A binder for this site on an Lrp family DNA-binding transcriptional regulator from Actinomycetes faces a mixed chemical problem. Oily side chains lie among charged ones and stretches of exposed backbone, so covering the surface also means replacing hydrogen bonds that polar groups would otherwise make with water.

The target sequence is: MLDDTDARILLALDSDPRSPVVELAARLRLARKTVQTRLARLEGVLRPHTERVPPRELGYAVAALVTAEVAQAELASVVRGLRAIPEVLEAAATTGEGDIVCRVVAADPEDLYRVGQQILACPGIQRTSTVVLLRDLVPYRTAPLLQQHLRRHERSAAARQAGGST

The starting design, a 71-residue minibinder with two helices, is: MKELSDEEFEELHQILKALMKLINRLERLAQDSDDPKSKEEFRALAEAVVAYFNFFYHQFQENDELRRRRR

Backbone model:
């Protein structure tokens, strides 16, 4: 589990990703060895660098969600088929309509249709339906969660100080 | 590159939604058909609608980019 120290280090790196350990330690009022140890541990927890690449930088300007109905006995076969399609960035089993949702990218809408047909051709997929993601309204992020965690810790510390002298 | 009014931009959004629904319905007809000839006919129709979607999608993305730059 990440703690307050990890959160403070990660938030500081958002501002200056190449910040040296000595500067991080000084800014955060932490021992340099503490920062070094935490950075090494965070390297094992954080996702690979390649997961930070926006697909449009690789020529994939269209994003979509493709839902699919799957024959129940065929789920393992479907997962193997989906793993073989590079344009399928991720897929999850769902509780909604359809059995699976895939996040898919393509160069343009005609290319997306081709990818959709590849998904449909996977053994075990019975039907698909596509929704194109037209605009990012709120891009993926976790910084607000880290900030909220730290704010709750500060409020708890303040409440203990105000109540603890009696 | 023509800048759309707010009303025209919203209409473009609605057109894209309708075209995608039509594509999904045509693909569903293809998937549900027992006749191979009918499957290919419905897929060909879906592909034709994808071409229309591509045209409006391009207009939407260009206009969205212009609007983002002004903010």
């Amino acid at each position: 589990m990440l703690d307050d120290t990890d959160a403070r280090i990660l938030l500081a790196l958002d501002s200056d990703p190449r910040s040296p350990v000595v500067e991080l330690a000084a800014r955060l009022r932490l021992a340099r060895k503490t920062v070094q140890t935490r950075l090494a541990r965070l390297e094992g927890v954080l996702r690979p660098h390649t997961e930070r690449v926006p697909p449009r930088e690789l020529g994939y300007a269209v994003a979509a969600l493709v839902t699919a109905e799957v024959a129940q006995a065929e789920l393992a076969s479907v997962v193997r088929g989906l793993r073989a399609i590079p344009e399928v960035l991720e897929a999850a089993a769902t509780t909604g309509e359809g059995d699976i949702v895939c996040r898919v990218v393509a160069a343009d809408p005609e290319d997306l249709y081709r990818v959709g047909q590849q998904i449909l051709a996977c053994p075990g997929i019975q039907r698909t339906s596509t929704v194109v993601l037209l605009r990012d309204l709120v891009p993926y992020r976790t910084a607000p969660l880290l900030q909220q965690h730290l704010r709750r810790h500060e409020r708890s510390a303040a409440a203990r100080q105000a109540g603890g002298s009696t | 590159m023509k800048e759309l009014s707010d009303e025209e931009f919203e209409e473009l959004h609605q057109i894209l939604k309708a075209l995608m629904k039509l594509i999904n319905r045509l693909e569903r007809l293809a998937q549900d058909s027992d006749d191979p000839k009918s499957k290919e006919e419905f897929r060909a129709l879906a592909e034709a609608v994808v071409a229309y979607f591509n045209f409006f999608y391009h207009q939407f993305q260009e206009n969205d980019e212009l609007r983002r730059r002004r903010r």

Every structure and outcome here is a computed prediction, and nothing has been measured in an assay. Each variant is built from and compared with the best design so far, called the reference. Residues numbered above 100 are the target's, and the rest are the binder's unless stated otherwise.

Is N54S, which shortens a second-helix asparagine resting against Pro109, an improvement over the starting design? Yes, a predicted improvement, and it becomes the reference. Ser54 keeps the proline contact and adds a hydrogen bond to Glu110, probably because its short side chain places a hydroxyl within easy reach of the carboxylate.

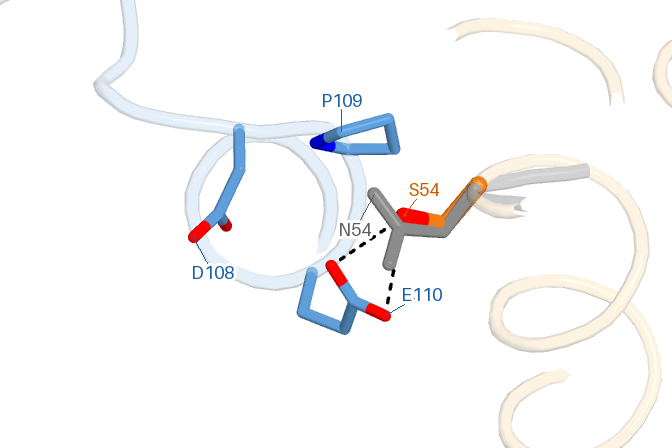
N54S near Pro109 and Glu110, with the old side chain gray, the new one orange and target residues blue. Here and below, any dashes link polar atoms that lie close in one sampled model; the description keeps to bonds found in a majority of the models.

What happens to affinity with N24Y, R28F and E47D? In the first helix, Asn24 hydrogen-bonds to the Thr130 backbone and Arg28 lies against Arg127, while Glu47 in the second touches Tyr113. Predicted affinity falls sharply, and no reliable binding arrangement emerges. Losing the backbone bond while adding two bulky rings is a plausible cause, though the effects cannot be separated.

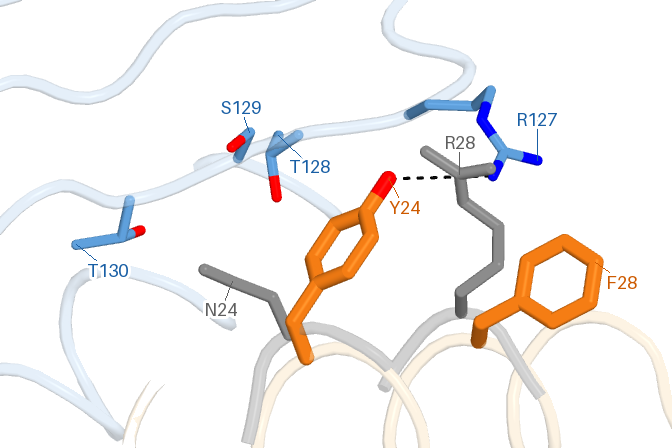
N24Y and R28F beside the target strand from Arg127 to Thr130.

With R43Y, replacing a second-helix arginine that only grazes Tyr113, Gln117 and Leu120, is binding tightened or loosened? Loosened, by the look of the prediction. Tyr43 meets Leu120 and makes a backbone hydrogen bond with Tyr113, but Glu27 loses its bonds to Tyr113 and Gln117. The ring may disrupt more than it contributes.

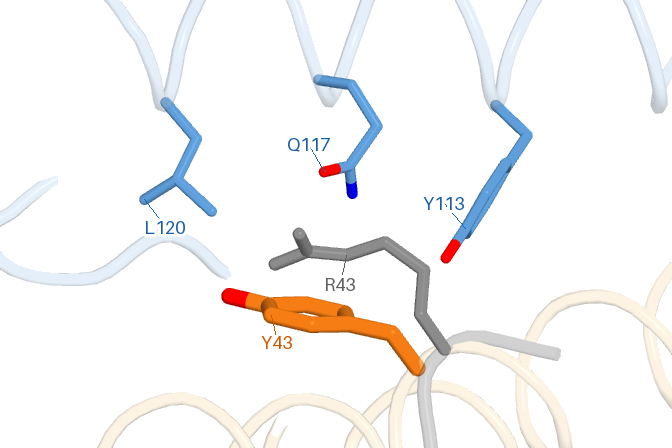
R43Y with the target's Tyr113, Gln117 and Leu120.

What verdict describes the predicted effect of D32S, S54H and F60V? Asp32 forms a salt bridge with Arg127, Ser54 bonds to Glu110, and Phe60 covers Leu134 and Arg135. Decline, and a steep one, leaving the binder without a convincing placement. Disturbing both ends and the middle of the interface is probably too much at once.

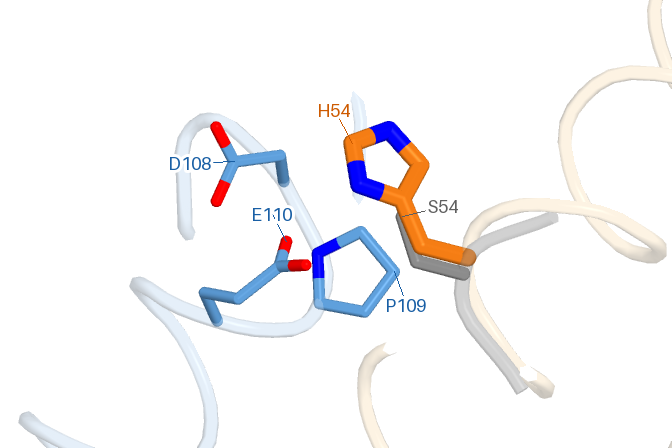
S54H beside the target's Asp108, Pro109 and Glu110.

Is the variant with F9H, Y57H and D64S a stronger binder? Phe9 brushes Arg135, and Asp64 pairs with its charge. Tyr57 nestles among the target's Val62, Pro109, Val132 and Leu134, bonding to the backbone of target Ala61. No, it is predicted to be far weaker, with no dependable bound structure. A smaller, more polar ring and the missing negative charge could both contribute.

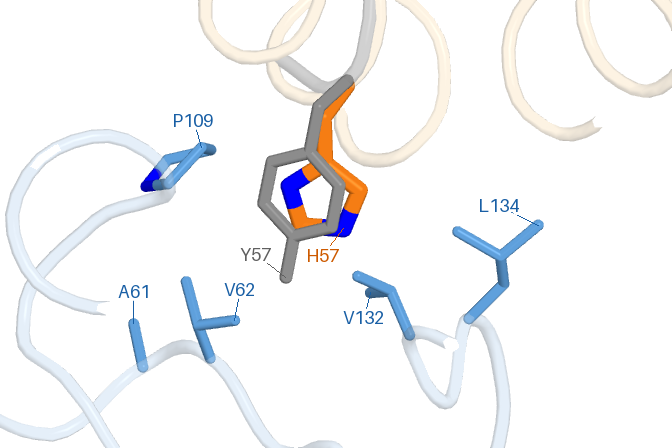
Y57H overlaid on the reference pose, among the target's Ala61, Val62, Pro109, Val132 and Leu134.

Does E40A, at a second-helix position with no lasting target contact, improve on the reference? No, its computed binding is on par. Alanine makes no steady contact either, which likely explains the indifference, and Glu40 stays.

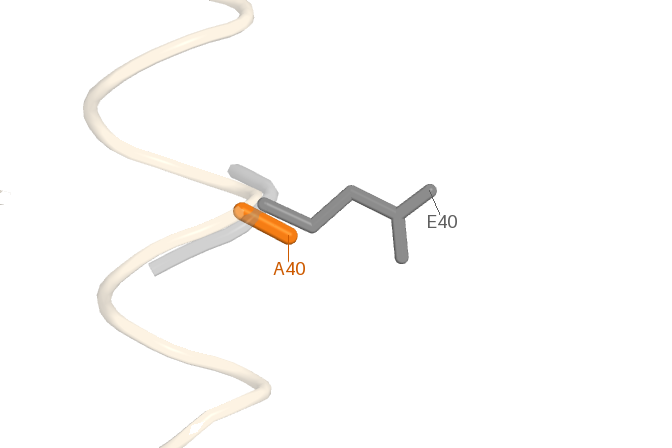
E40A, with no target residue close enough to draw.

How does affinity respond to N24Y, E27Q and R43Y? Asn24 holds the Thr130 backbone, Glu27 bonds to Tyr113 and Gln117, and Arg43 skims that same target helix. Predicted affinity drops steeply, and the binder's position becomes uncertain. R43Y was already unfavorable alone, and both variants containing N24Y fare very badly, suggesting that position 24 suits a small amide.

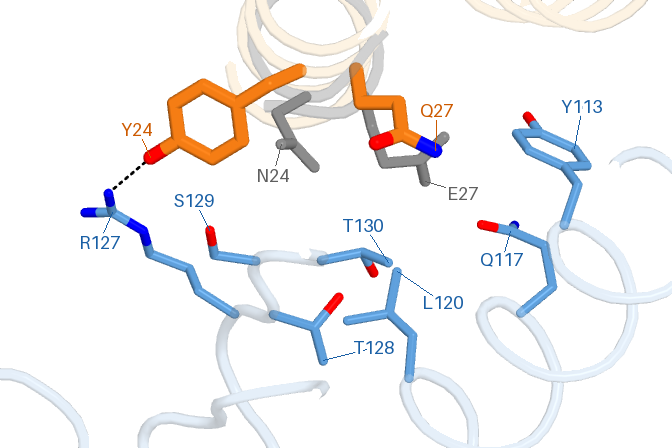
N24Y and E27Q with target residues including Tyr113, Gln117 and Thr130.

Does K21R, at a first-helix lysine with no steady hold on the target, tighten or loosen binding? Seemingly neither, in the model. Arginine keeps the charge and likewise finds no lasting partner, so there appears to be little reason for a difference. Lys21 remains.

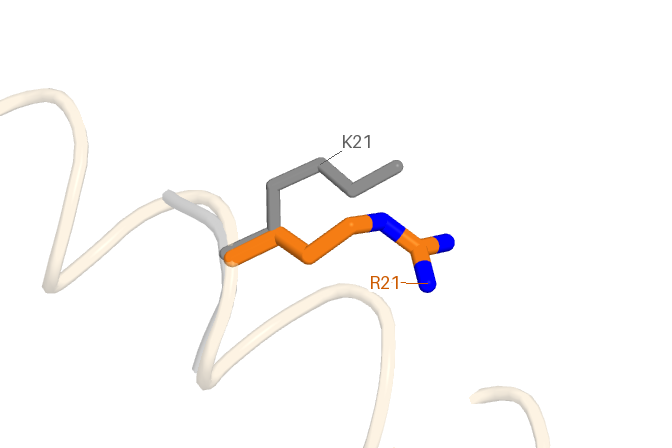
K21R, with no target residue near enough to be shown.

What is the predicted consequence of Y57E, replacing the ring seated among the target's Val62, Pro109, Val132 and Leu134? Decline. Glu57 only just reaches Pro109 and Leu134, and the bond to target Ala61 disappears. A carboxylate is costly to strip of water and seems a poor cover for this oily patch.

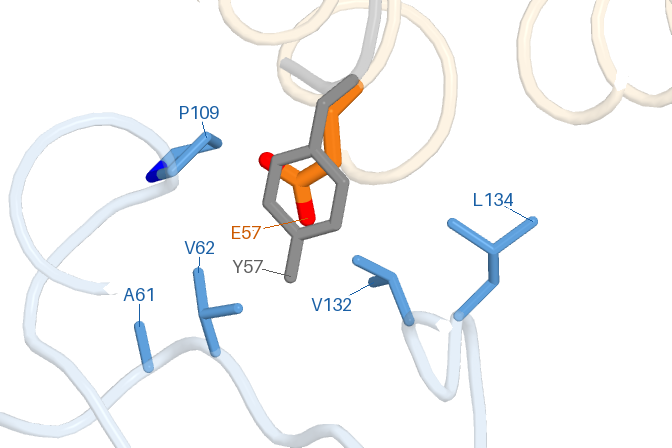
Y57E among the target's Ala61, Val62, Pro109, Val132 and Leu134.

Is E47Y, replacing the glutamate that leans on Tyr113, a stronger binder than the reference? No, it is predicted to be equivalent. Tyr47 touches Glu110 as well as Tyr113, but the extra contact brings no evident benefit and the replacement is not kept.

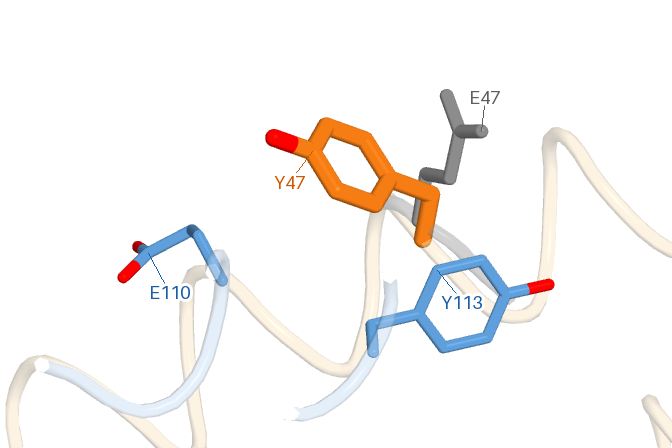
E47Y beside the target's Glu110 and Tyr113.

Do E27Q, R28N and Q31H together improve on the reference? Along the first helix, Glu27 bonds to Tyr113 and Gln117, Arg28 sits beside the similarly charged Arg127, and Gln31 touches Leu120. Yes, binding is predicted to improve, and all three are carried forward.

Gln27 lies against Tyr113, Gln117 and Leu120 and retains the Gln117 bond. Asn28 bonds to the Thr128 backbone and His31 rests on Leu120, while Tyr57 loses its bond to target Ala61. Trading charge repulsion for a backbone bond is an appealing explanation, but no variant isolates it.

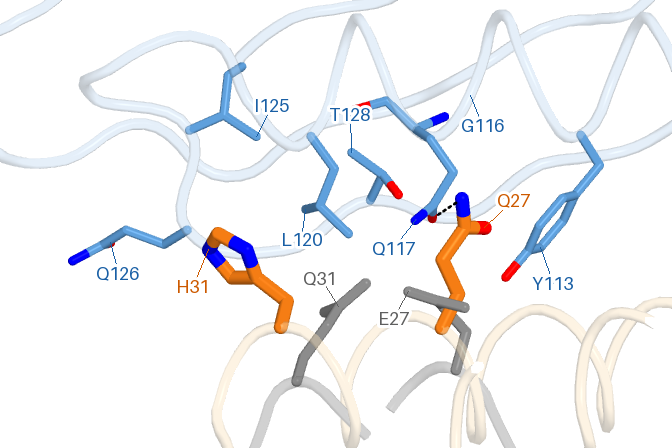
E27Q and Q31H with target residues including Tyr113, Gln117, Leu120 and Ile125.

What happens to affinity when F60Y adds a hydroxyl to the ring covering Leu134 and Arg135? Predicted affinity holds steady, and the reference stands. Tyr60 gains a hydrogen bond to Arg135, and His13 now touches Leu134. The new bond may merely replace one with water.

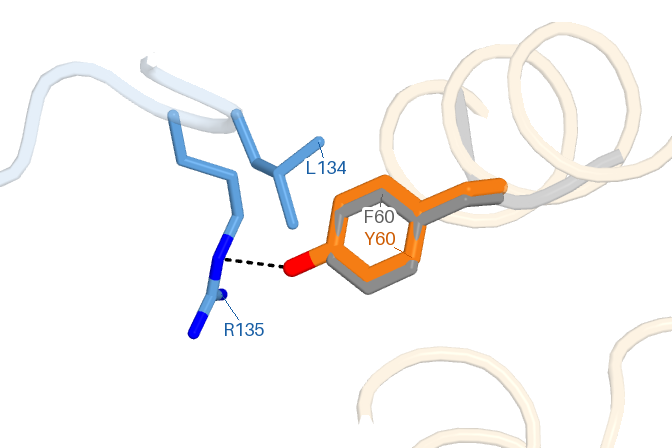
F60Y against the target's Leu134 and Arg135.

With E47M, F60W and D64E, is binding tightened or loosened? The original residues contact Tyr113, the Leu134 and Arg135 pair, and Arg135, respectively. Loosened, according to the prediction. Met47 still touches Tyr113 and Glu64 preserves the salt bridge, but Trp60 meets only Leu134. Tyr57 loses Val132, and binder Gln61 loses its bond to the Leu134 backbone. The larger side chains may shift this end of the helix.

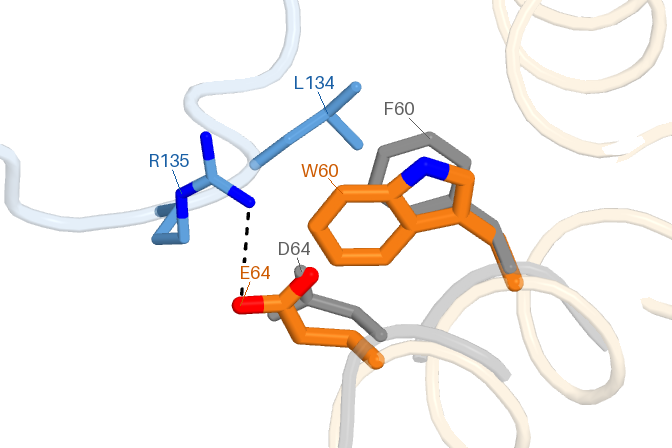
F60W and D64E near the target's Leu134 and Arg135.

Which word sums up the modelled effect of S5T, M20Q and F60Y? Ser5 sits in a loop without steady target contact, Met20 touches Thr130, and Phe60 covers Leu134 and Arg135. None, so the reference is unchanged. Gln20 reaches Thr130 and Val132, Tyr60 bonds to Arg135, His13 meets Leu134, and Tyr57 regains its bond to target Ala61. The contacts do not explain why these gains bring no benefit.

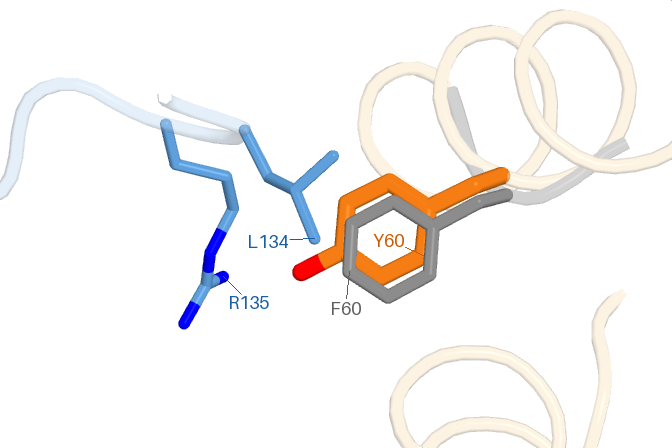
F60Y with the target's Leu134 and Arg135.

Do M20R, E47D and Y57F make a stronger binder? Met20 rests on Thr130, Glu47 on Tyr113, and Tyr57 on the oily patch. No, the predicted binding is much weaker. Arg20 still touches Thr130 and His13 picks up Leu134, but Asp47 scarcely reaches Tyr113, Phe57 loses Val132, and Gln61 gives up its backbone bond. Several small losses may add up, so the missing hydroxyl cannot take sole blame.

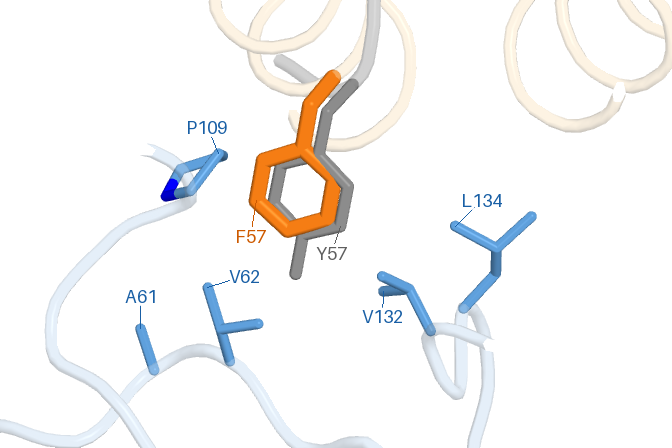
Y57F among the target's Ala61, Val62, Pro109, Val132 and Leu134.

Is the variant with R25D, F56Y and F60Y an improvement? Arg25 in the first helix and Phe56 in the second have no regular target partners, while Phe60 lies over Leu134 and Arg135. Yes, it is a predicted improvement, and all three are kept. Asp25 and Tyr56 form no lasting contact with the target, and Tyr60 touches only Leu134. These contacts leave the gain unexplained, especially as F60Y alone was neutral.

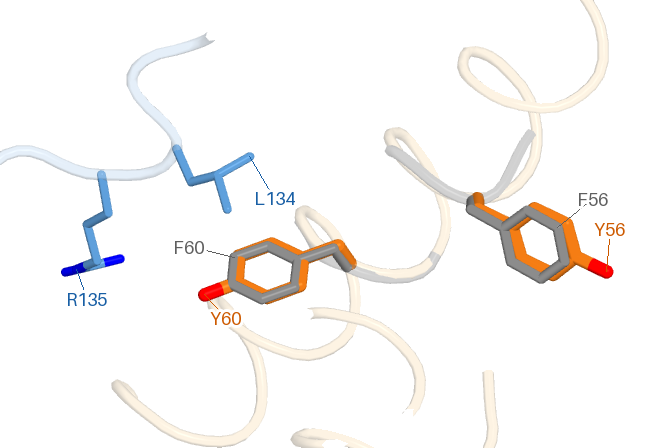
F60Y and F56Y shown with the target's Leu134 and Arg135.

That variant is the best overall, and is predicted to bind far better than the start. It carries R25D, E27Q, R28N, Q31H, N54S, F56Y and F60Y.

Its sequence is: MKELSDEEFEELHQILKALMKLINDLQNLAHDSDDPKSKEEFRALAEAVVAYFSFYYHQYQENDELRRRRR

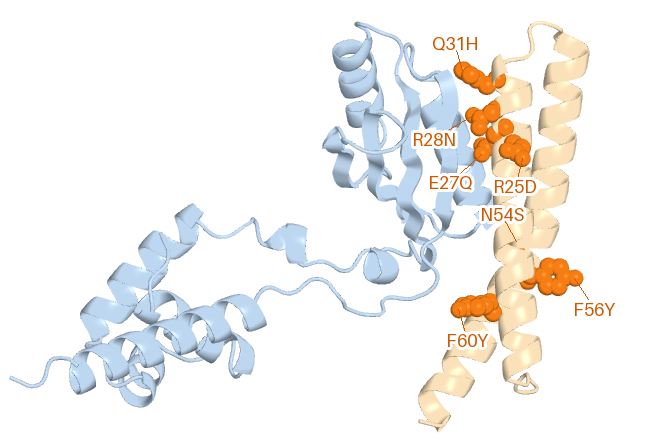
The whole final complex, with the target pale blue, the binder pale orange and side chains that differ from the start as orange spheres.

For this target, the predictions favor nonpolar packing bordered by well-placed polar groups. On the second helix, Tyr57 covers the target's Val62, Pro109, Val132 and Leu134, flanked by Phe53 and a phenylalanine or tyrosine at position 60, while Ala46 and Val50 meet Tyr113. A small hydroxyl at position 54 suits Glu110. Neutral polar side chains engage the target's backbone: Asn24 at Thr130, Asn28 at Thr128, His31 at Ile125 and Gln61 at Leu134. Asp32 and Asp64 pair with Arg127 and Arg135 at opposite ends of the site.

The predictions disfavor glutamate at position 57 and tyrosine at 43. With less certainty, because the replacements came in groups, they also argue against bulky rings at 24 and 54, tryptophan at 60, a positive charge beside Arg127, and giving up either salt bridge.